Designing a minibinder against a bacterial acyl-CoA thioesterase

How does a small protein grip a surface made largely of beta strands with short side chains? This site on a bacterial acyl-CoA thioesterase offers alanines and valines, exposed backbone groups and several arginines, so a binder meets nonpolar, polar and charged chemistry close together. All structures and outcomes here are computed predictions, not measurements.

Target sequence: MDDGRADQTAEAEGKAAHGPAHRARSEQSATDGQPGPRGELELRTVAMPADTNPAGDIFGGWIMSLMDLAAGMAASAAAKGRVATAAVSRLEFLAPVKVGDVVCCYAAIDRIGRSSITLGVEAWVLRRGREDRFRVTAAEFVLVAVDAAGRPRPVMTT

Starting binder, 87 residues: SWEKLEKIVKNMSLLSLEWLLAVVEDHYDSGVTPRPPDYPVFGEDFSEAYSETAEQAAELKTDEEKKEFLKKLIALAKELIKEKEAS

Folding the sequences together gives this model.
């Protein structure tokens, strides 16, 4: 009836069926047990035909460039200045991205060292015909705070 | 392997050494054991040598042993920075 009648939950919720006050929670998940994105939304865009490789698939490098931009936006805000990417690790391509997907990149700062900032970055998509977002790519980024000459500087003045 | 990593680091510019020190020192201080990351900022040869060294270290018994090569990198970078600044 409301969104998700044909959903799997039909049997599970039998009784208390329809607690209305929980509706705000649906934003976080309607996930059916899948957690939502970790971190703050840094950017959102649509995968376009121009973003495909010669075979017509959305280019993984394009997704990575969005994630790098998201990491940079979050890290530069924390460092109050210029940052540059030093490392990417634990890169996982969990599902393909298709033309027309709305790609949402989330960044969460995990650690701030003296000059470096470590972030978890996730790309999620909204796809036509699907009720909820799902994660397609995840990675860890390390960025370094730099001065105008590109030399490492403290993230915070000490 | 450590020998390849050491050779690459000894040929780094002062700026590259400063970056290396910043990243590795923060990694060591974090307490996270080494993993084979991709370090594009230092080039493909560095990333390969680092990954090999980290994989070898991962076979050791304690976290302290696994992180020992980071301490060696930190010490080497500091020594080389001092040498380059003195010239």
């Amino acid at each position: 009836m409301d969104d998700g009648r044909a959903d799997q939950t039909a049997e599970a919720e039998g009784k208390a069926a329809h607690g209305p006050a929980h509706r705000a929670r649906s934003e976080q998940s309607a996930t059916d047990g899948q957690p939502g994105p970790r971190g703050e939304l840094e950017l959102r865009t649509v995968a376009m035909p121009a973003d495909t490789n010669p075979a017509g698939d959305i280019f993984g490098g394009w997704i990575m460039s969005l994630m790098d931009l998201a990491a940079g936006m979050a890290a530069s805000a924390a460092a109050k200045g210029r940052v540059a990417t030093a490392a990417v690790s634990r890169l996982e391509f969990l599902a393909p991205v298709k033309v027309g997907d709305v790609v949402c990149c989330y960044a969460a700062i995990d650690r701030i060292g003296r000059s470096s900032i470590t972030l978890g970055v996730e790309a999620w998509v909204l796809r036509r015909g699907r009720e909820d977002r799902f994660r397609v790519t995840a990675a860890e980024f390390v960025l370094v705070a730099v001065d105008a000459a590109g030399r490492p500087r403290p993230v915070m003045t000490t | 392997s450590w020998e390849k990593l050491e050779k690459i680091v000894k040929n780094m510019s002062l700026l590259s050494l400063e970056w290396l020190l910043a990243v590795v020192e923060d990694h060591y201080d974090s307490g996270v054991t080494p993993r084979p990351p991709d370090y594009p900022v230092f080039g493909e040869d560095f990333s390969e040598a680092y990954s090999e060294t980290a994989e070898q270290a991962a076979e050791l018994k304690t976290d302290e042993e696994k992180k020992e090569f980071l301490k060696k990198l930190i010490a080497l970078a500091k020594e080389l920075i001092k040498e380059k600044e003195a010239s």

At the start, the binder meets the target through its second helix and the loop that follows. Each variant edits the best design so far. Edited positions always belong to the binder, and the residues they touch belong to the target.

We begin with L15F+D26G in the second helix. L15 rests against target R151, while D26 lies along G113, R114 and S116 and hydrogen-bonds to the backbone of R114 through S116. Swap these in and the binder is predicted to end up weaker. The pose shifts, and F15 reaches G150 as well as R151, but G26 only grazes G113 and S116. Losing the aspartate's hydrogen bonds is a plausible cause.

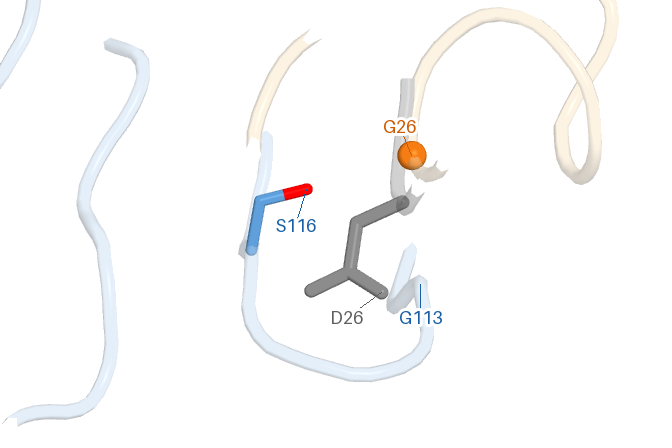
D26G near target G113 and S116, with the old side chain in gray, the new residue in orange and target residues in blue. Dashes in these pictures mark polar contacts in a single prediction; the text follows the consensus of the predictions, so the two can differ.

In E18K+A22G, both original residues touch target P152, and E18 forms a salt bridge with R151. Relative to the starting design, the pair seems to strongly disfavor complex formation in the model. No reliable placement emerges, so contacts cannot explain the result. Lysine may be repelled by R151, and glycine may loosen the helix.

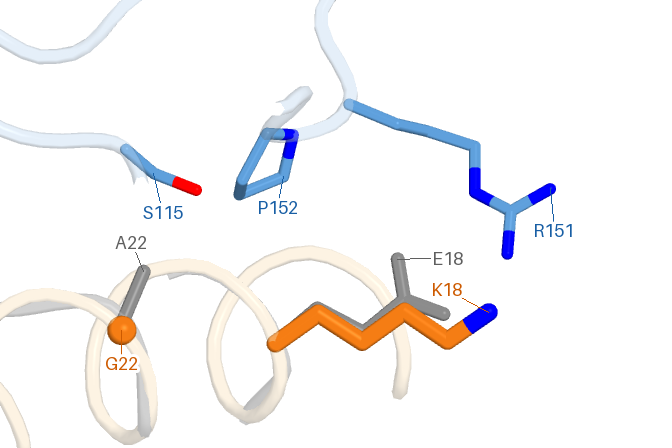
E18K+A22G, overlaid on the earlier pose, with target S115, R151 and P152.

R35D+V41S moves to the loop, where R35 lies against the like-charged target R90 and V41 touches A86. The binder with these edits is a far stronger predicted hit than the starting design. D35 forms a salt bridge with R90, despite nearby target E140, and S41 hydrogen-bonds to the backbone of A86. Elsewhere, binder V23 meets V142, and D26 trades its bonds to the R114 and S115 backbone for a salt bridge with R111. Turning repulsion into attraction probably helps, although the two edits are not separated. Both are carried forward.

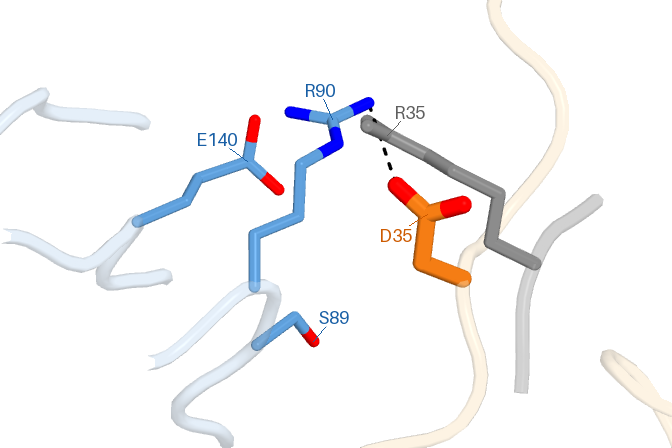
R35D with target S89, R90 and E140.

Next is V32S+F46M. V32 in the loop leans on target R111, and F46 in the third helix covers A86. Placed in the best design so far, these edits shift predicted binding unfavorably. S32 hardly reaches R111 and M46 finds no lasting contact. The lost packing apparently outweighs new hydrogen bonds from binder D26 and S41.

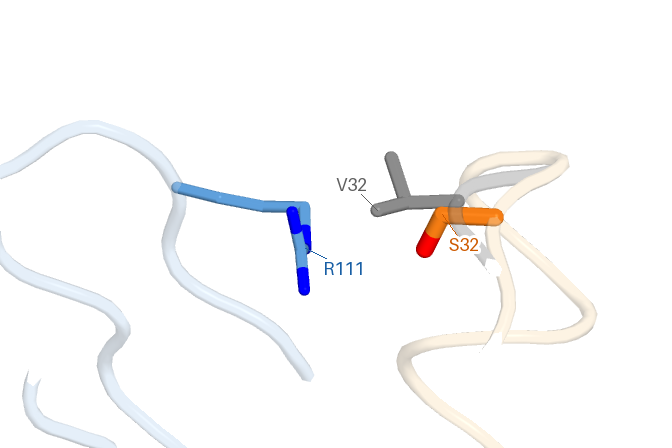
V32S beside target R111.

Now take V23K+D38A. V23 sits on target V142. D38 pairs backbone to backbone with V88, touches S89 and L91, and hydrogen-bonds to the backbone of R90 and L91. With both swapped in, the binder is expected to be much weaker. The model cannot place it with confidence, leaving no contacts to inspect. One possibility is that a lysine fits poorly against nonpolar V142.

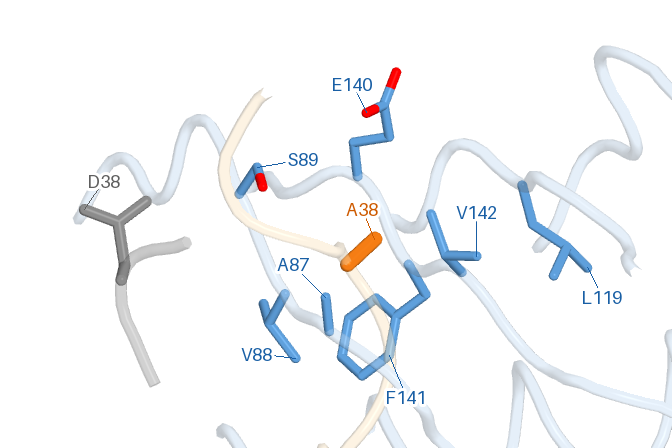
D38A, overlaid on the earlier pose, with target residues including A87, V88, S89 and V142.

D26L+S30Q changes two residues near target R111. D26 forms a salt bridge with it and touches G113, while S30 only brushes the arginine. Compared with the best design so far, the pair is predicted to sharply disfavor the complex. L26 settles on S116 and Q30 on R111, and binder V32 loses its contact there. Neither new side chain can balance the charge of R111, which may cost more than a new salt bridge from binder E25 to R114 returns.

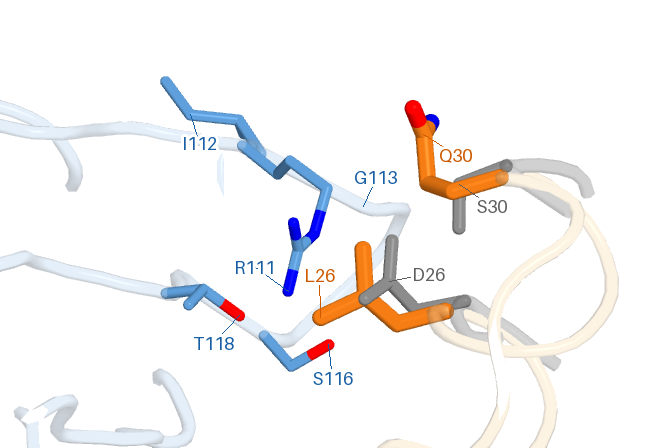
D26L+S30Q with target R111, G113, S116 and their neighbors.

W19M+Y39W alters two aromatic residues. W19 spans target A84, A86, V144, V146 and P152 and hydrogen-bonds to the backbone of G150, while Y39 touches M64, V88 and L91. This variant is a weaker computed hit. M19 keeps only V144, V146 and P152, W39 moves to A87, and binder D26 leaves R111. Thinner coverage of either nonpolar patch could account for the decline.

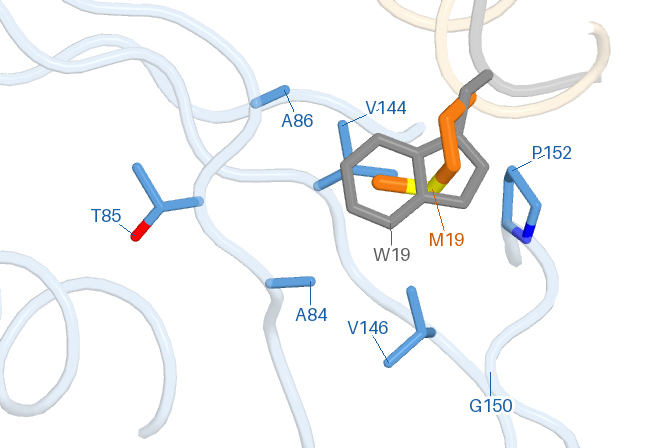
W19M among target A84, A86, V144, V146, G150 and P152.

V23F+V32T replaces the valines that touch target V142 and R111, respectively. Together, the edits move modelled binding a long way in the unfavorable direction. There is no dependable pose to show why. A phenylalanine may be too bulky for the space at V142, though the more polar threonine could also contribute.

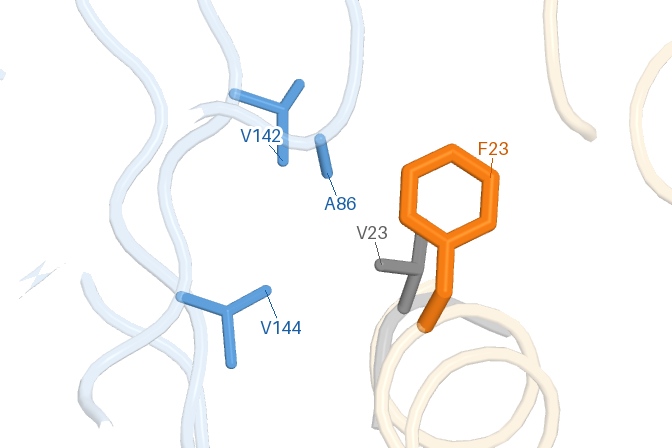
V23F with target A86, V142 and V144.

In D35Y+F46W, the outgoing residues are the aspartate paired with target R90 and the phenylalanine on A86. Make these swaps and the binder ends up weaker by prediction. Y35 lies against R90 and E140, with a backbone hydrogen bond to S89, and W46 still covers A86. The larger rings maintain contact, but perhaps do not make up for the lost negative charge beside R90.

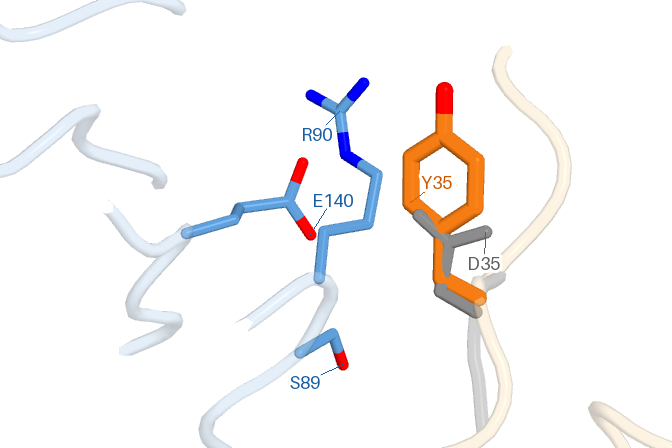
D35Y with target S89, R90 and E140, the old binder overlaid on the new pose.

D35R+D38V edits both loop aspartates, the one paired with target R90 and the one running along V88 to L91. Against the best design so far, it seems to greatly disfavor the modelled complex. R35 again faces a like charge, and V38 retains only the backbone pairing with V88. Binder D26 also loses R111, and Y39 loses M64. Renewed repulsion from R90 is a likely contributor.

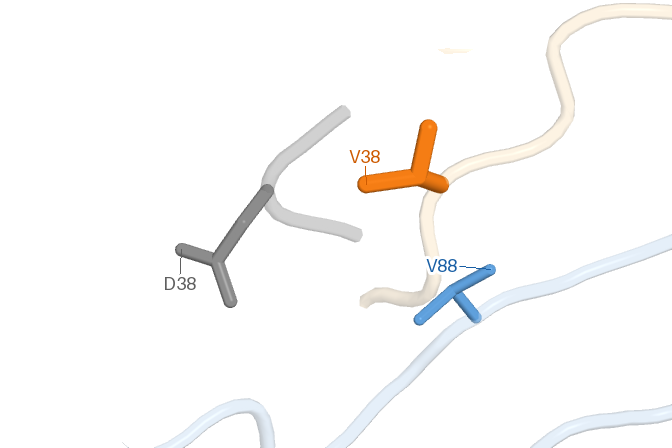
D38V beside target V88, the old binder overlaid on the new pose.

W19F+D38I revisits the tryptophan on the patch around target V144 and the aspartate alongside V88 to L91. The resulting binder is predicted to be a comparable hit, and the edits are not kept. F19 holds A84, V144, V146 and P152 without the G150 hydrogen bond, and I38 keeps the V88 pairing and touches L91. Unless the two effects cancel, a ring at 19 and the backbone at 38 seem to supply much of what these positions need.

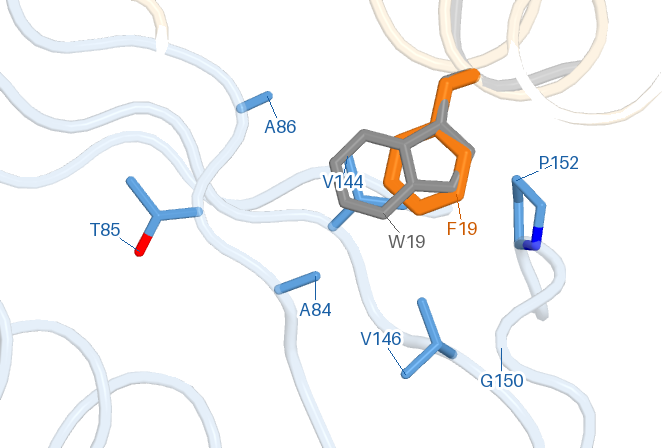
W19F among target A84, A86, V144, V146, G150 and P152.

Consider S41A+Y50F, which removes two hydroxyl groups. S41 hydrogen-bonds to the backbone of target A86, and Y50 in the third helix touches A87. In the best design so far, the pair produces a large unfavorable shift in predicted binding. A41 touches A86 without the bond, and F50 has no stable contact. The previous variant also lacks that serine bond at no evident cost, which casts suspicion on Y50F without isolating it.

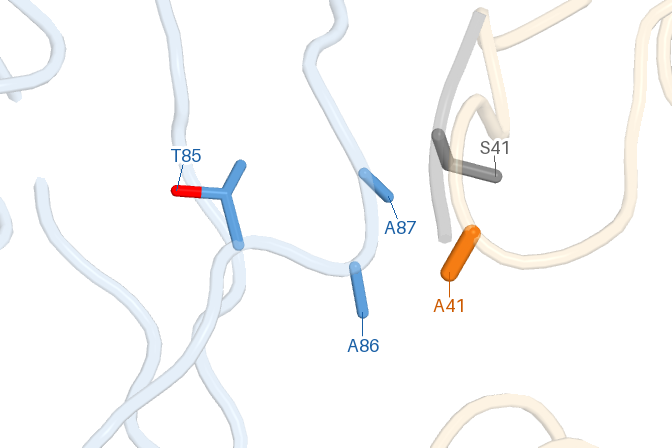
S41A with target T85, A86 and A87.

With S30D+F46Y, we change the serine that just reaches target R111 and the phenylalanine on A86. Swap these in and the binder is predicted to come out stronger. D30 forms a salt bridge with R111, and Y46 adds a hydrogen bond to the backbone of A86 while still covering it. Binder D26 leaves R111 and returns to the backbone of R114 and S115, and V23 loses V142. The gain may come from giving R111 and the neighboring target loop an aspartate each, from the new hydroxyl, or from both. Both edits are carried forward.

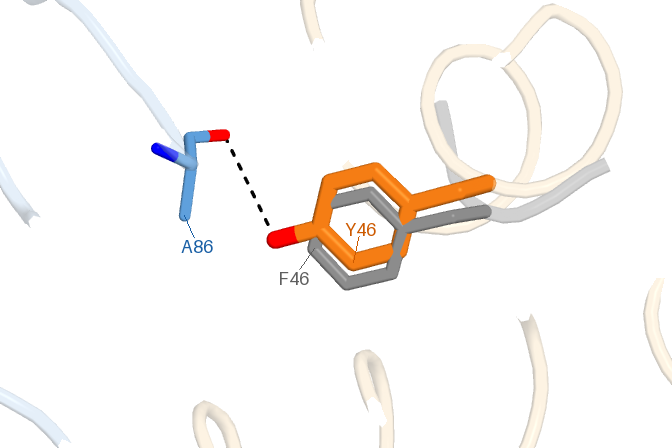
F46Y beside target A86.

D38Q+S41I returns to the loop, where D38 follows target V88 to L91 and S41 now simply rests on A86. Relative to the updated best design, the pair appears to disfavor the computed complex. Q38 reproduces the aspartate's contacts, I41 moves to T85, and binder D35 and P36 lose their backbone hydrogen bonds to S89. Larger side chains may be nudging the loop out of position.

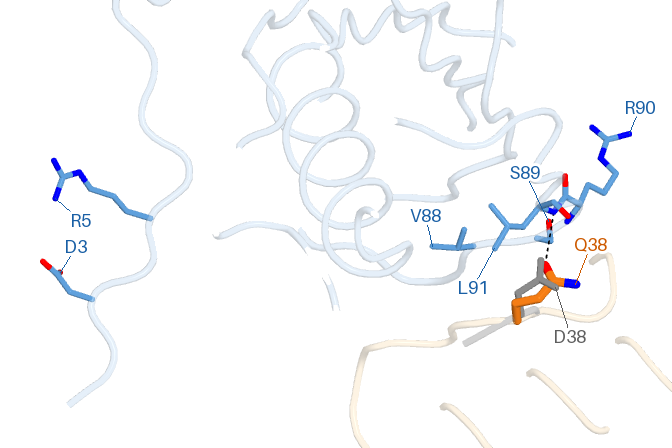
D38Q with target residues including V88, S89, R90 and L91.

In E18Q+P37Q, the glutamate pairs with target R151 and touches P152, while the proline skims V88 and S89. This binder is a predicted hit on a par with the best design so far, which stays unchanged. Q18 keeps only P152, and Q37 makes no persistent contact. Binder D35 loses its salt bridge, but E25 gains one with R114, and D38 and Y39 add hydrogen bonds to S89 and V88. The lost charge pairs may be dispensable, or the new bonds may compensate.

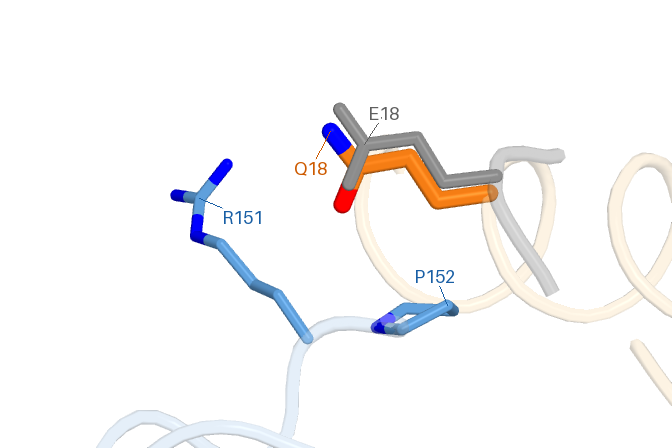
E18Q with target R151 and P152.

P36E+P40S replaces two loop prolines. P36 makes a backbone hydrogen bond to target S89, and P40 has no regular partner. Introduced into the best design so far, the edits shift expected binding unfavorably. E36 keeps the S89 bond and S40 gains one to the backbone of A86, but binder W19 and S41 lose their packing on A86. The prolines may help by holding the loop in shape.

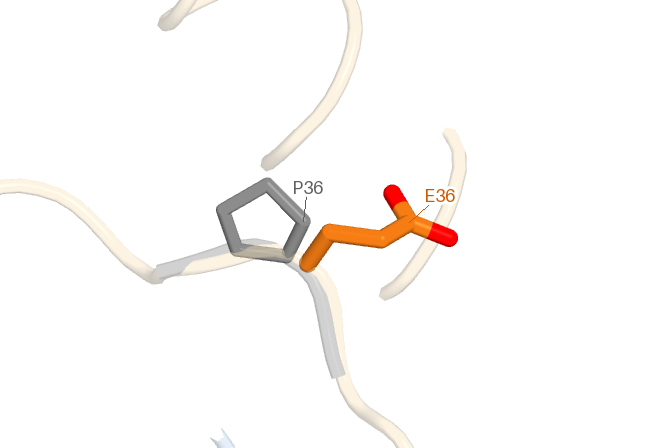
P36E in the binder, with no target residue close enough to be drawn.

The best design overall is S30D+R35D+V41S+F46Y. It is predicted to bind far better than the start, with a confidently modelled interface.

Final sequence: SWEKLEKIVKNMSLLSLEWLLAVVEDHYDDGVTPDPPDYPSFGEDYSEAYSETAEQAAELKTDEEKKEFLKKLIALAKELIKEKEAS

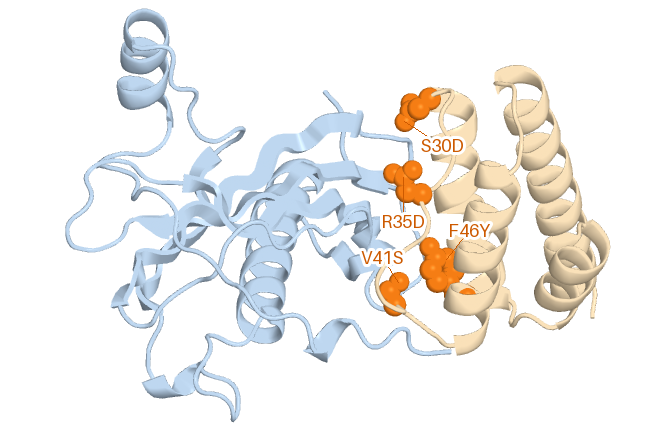
The whole final complex, with the target in pale blue, the binder in pale orange and the side chains that differ from the start as orange spheres.

What does this target want? Since the edits come in pairs, single-position preferences remain inferences. The predictions favor aspartates facing its arginine-bearing segments: binder D30 at R111, D35 at R90, and D26 at the backbone of R114 through S116. They favor an aromatic ring at binder position 19, tryptophan or phenylalanine, over target V144, V146 and P152, with tyrosines at 39 against M64, V88 and L91, at 46 against A86, and at 50 against A87. The preferred binder loop keeps valine at 32, prolines at 36 and 40, serine at 41, and backbone pairing between position 38 and target V88.

The predictions argue against positive charge at binder positions 18 and 35, which face arginines, against lysine or a large ring at 23, and against glycine at 22 or 26 in the helix. They also counsel against enlarging residue 41 or stripping the hydroxyls from 41 and 50 together.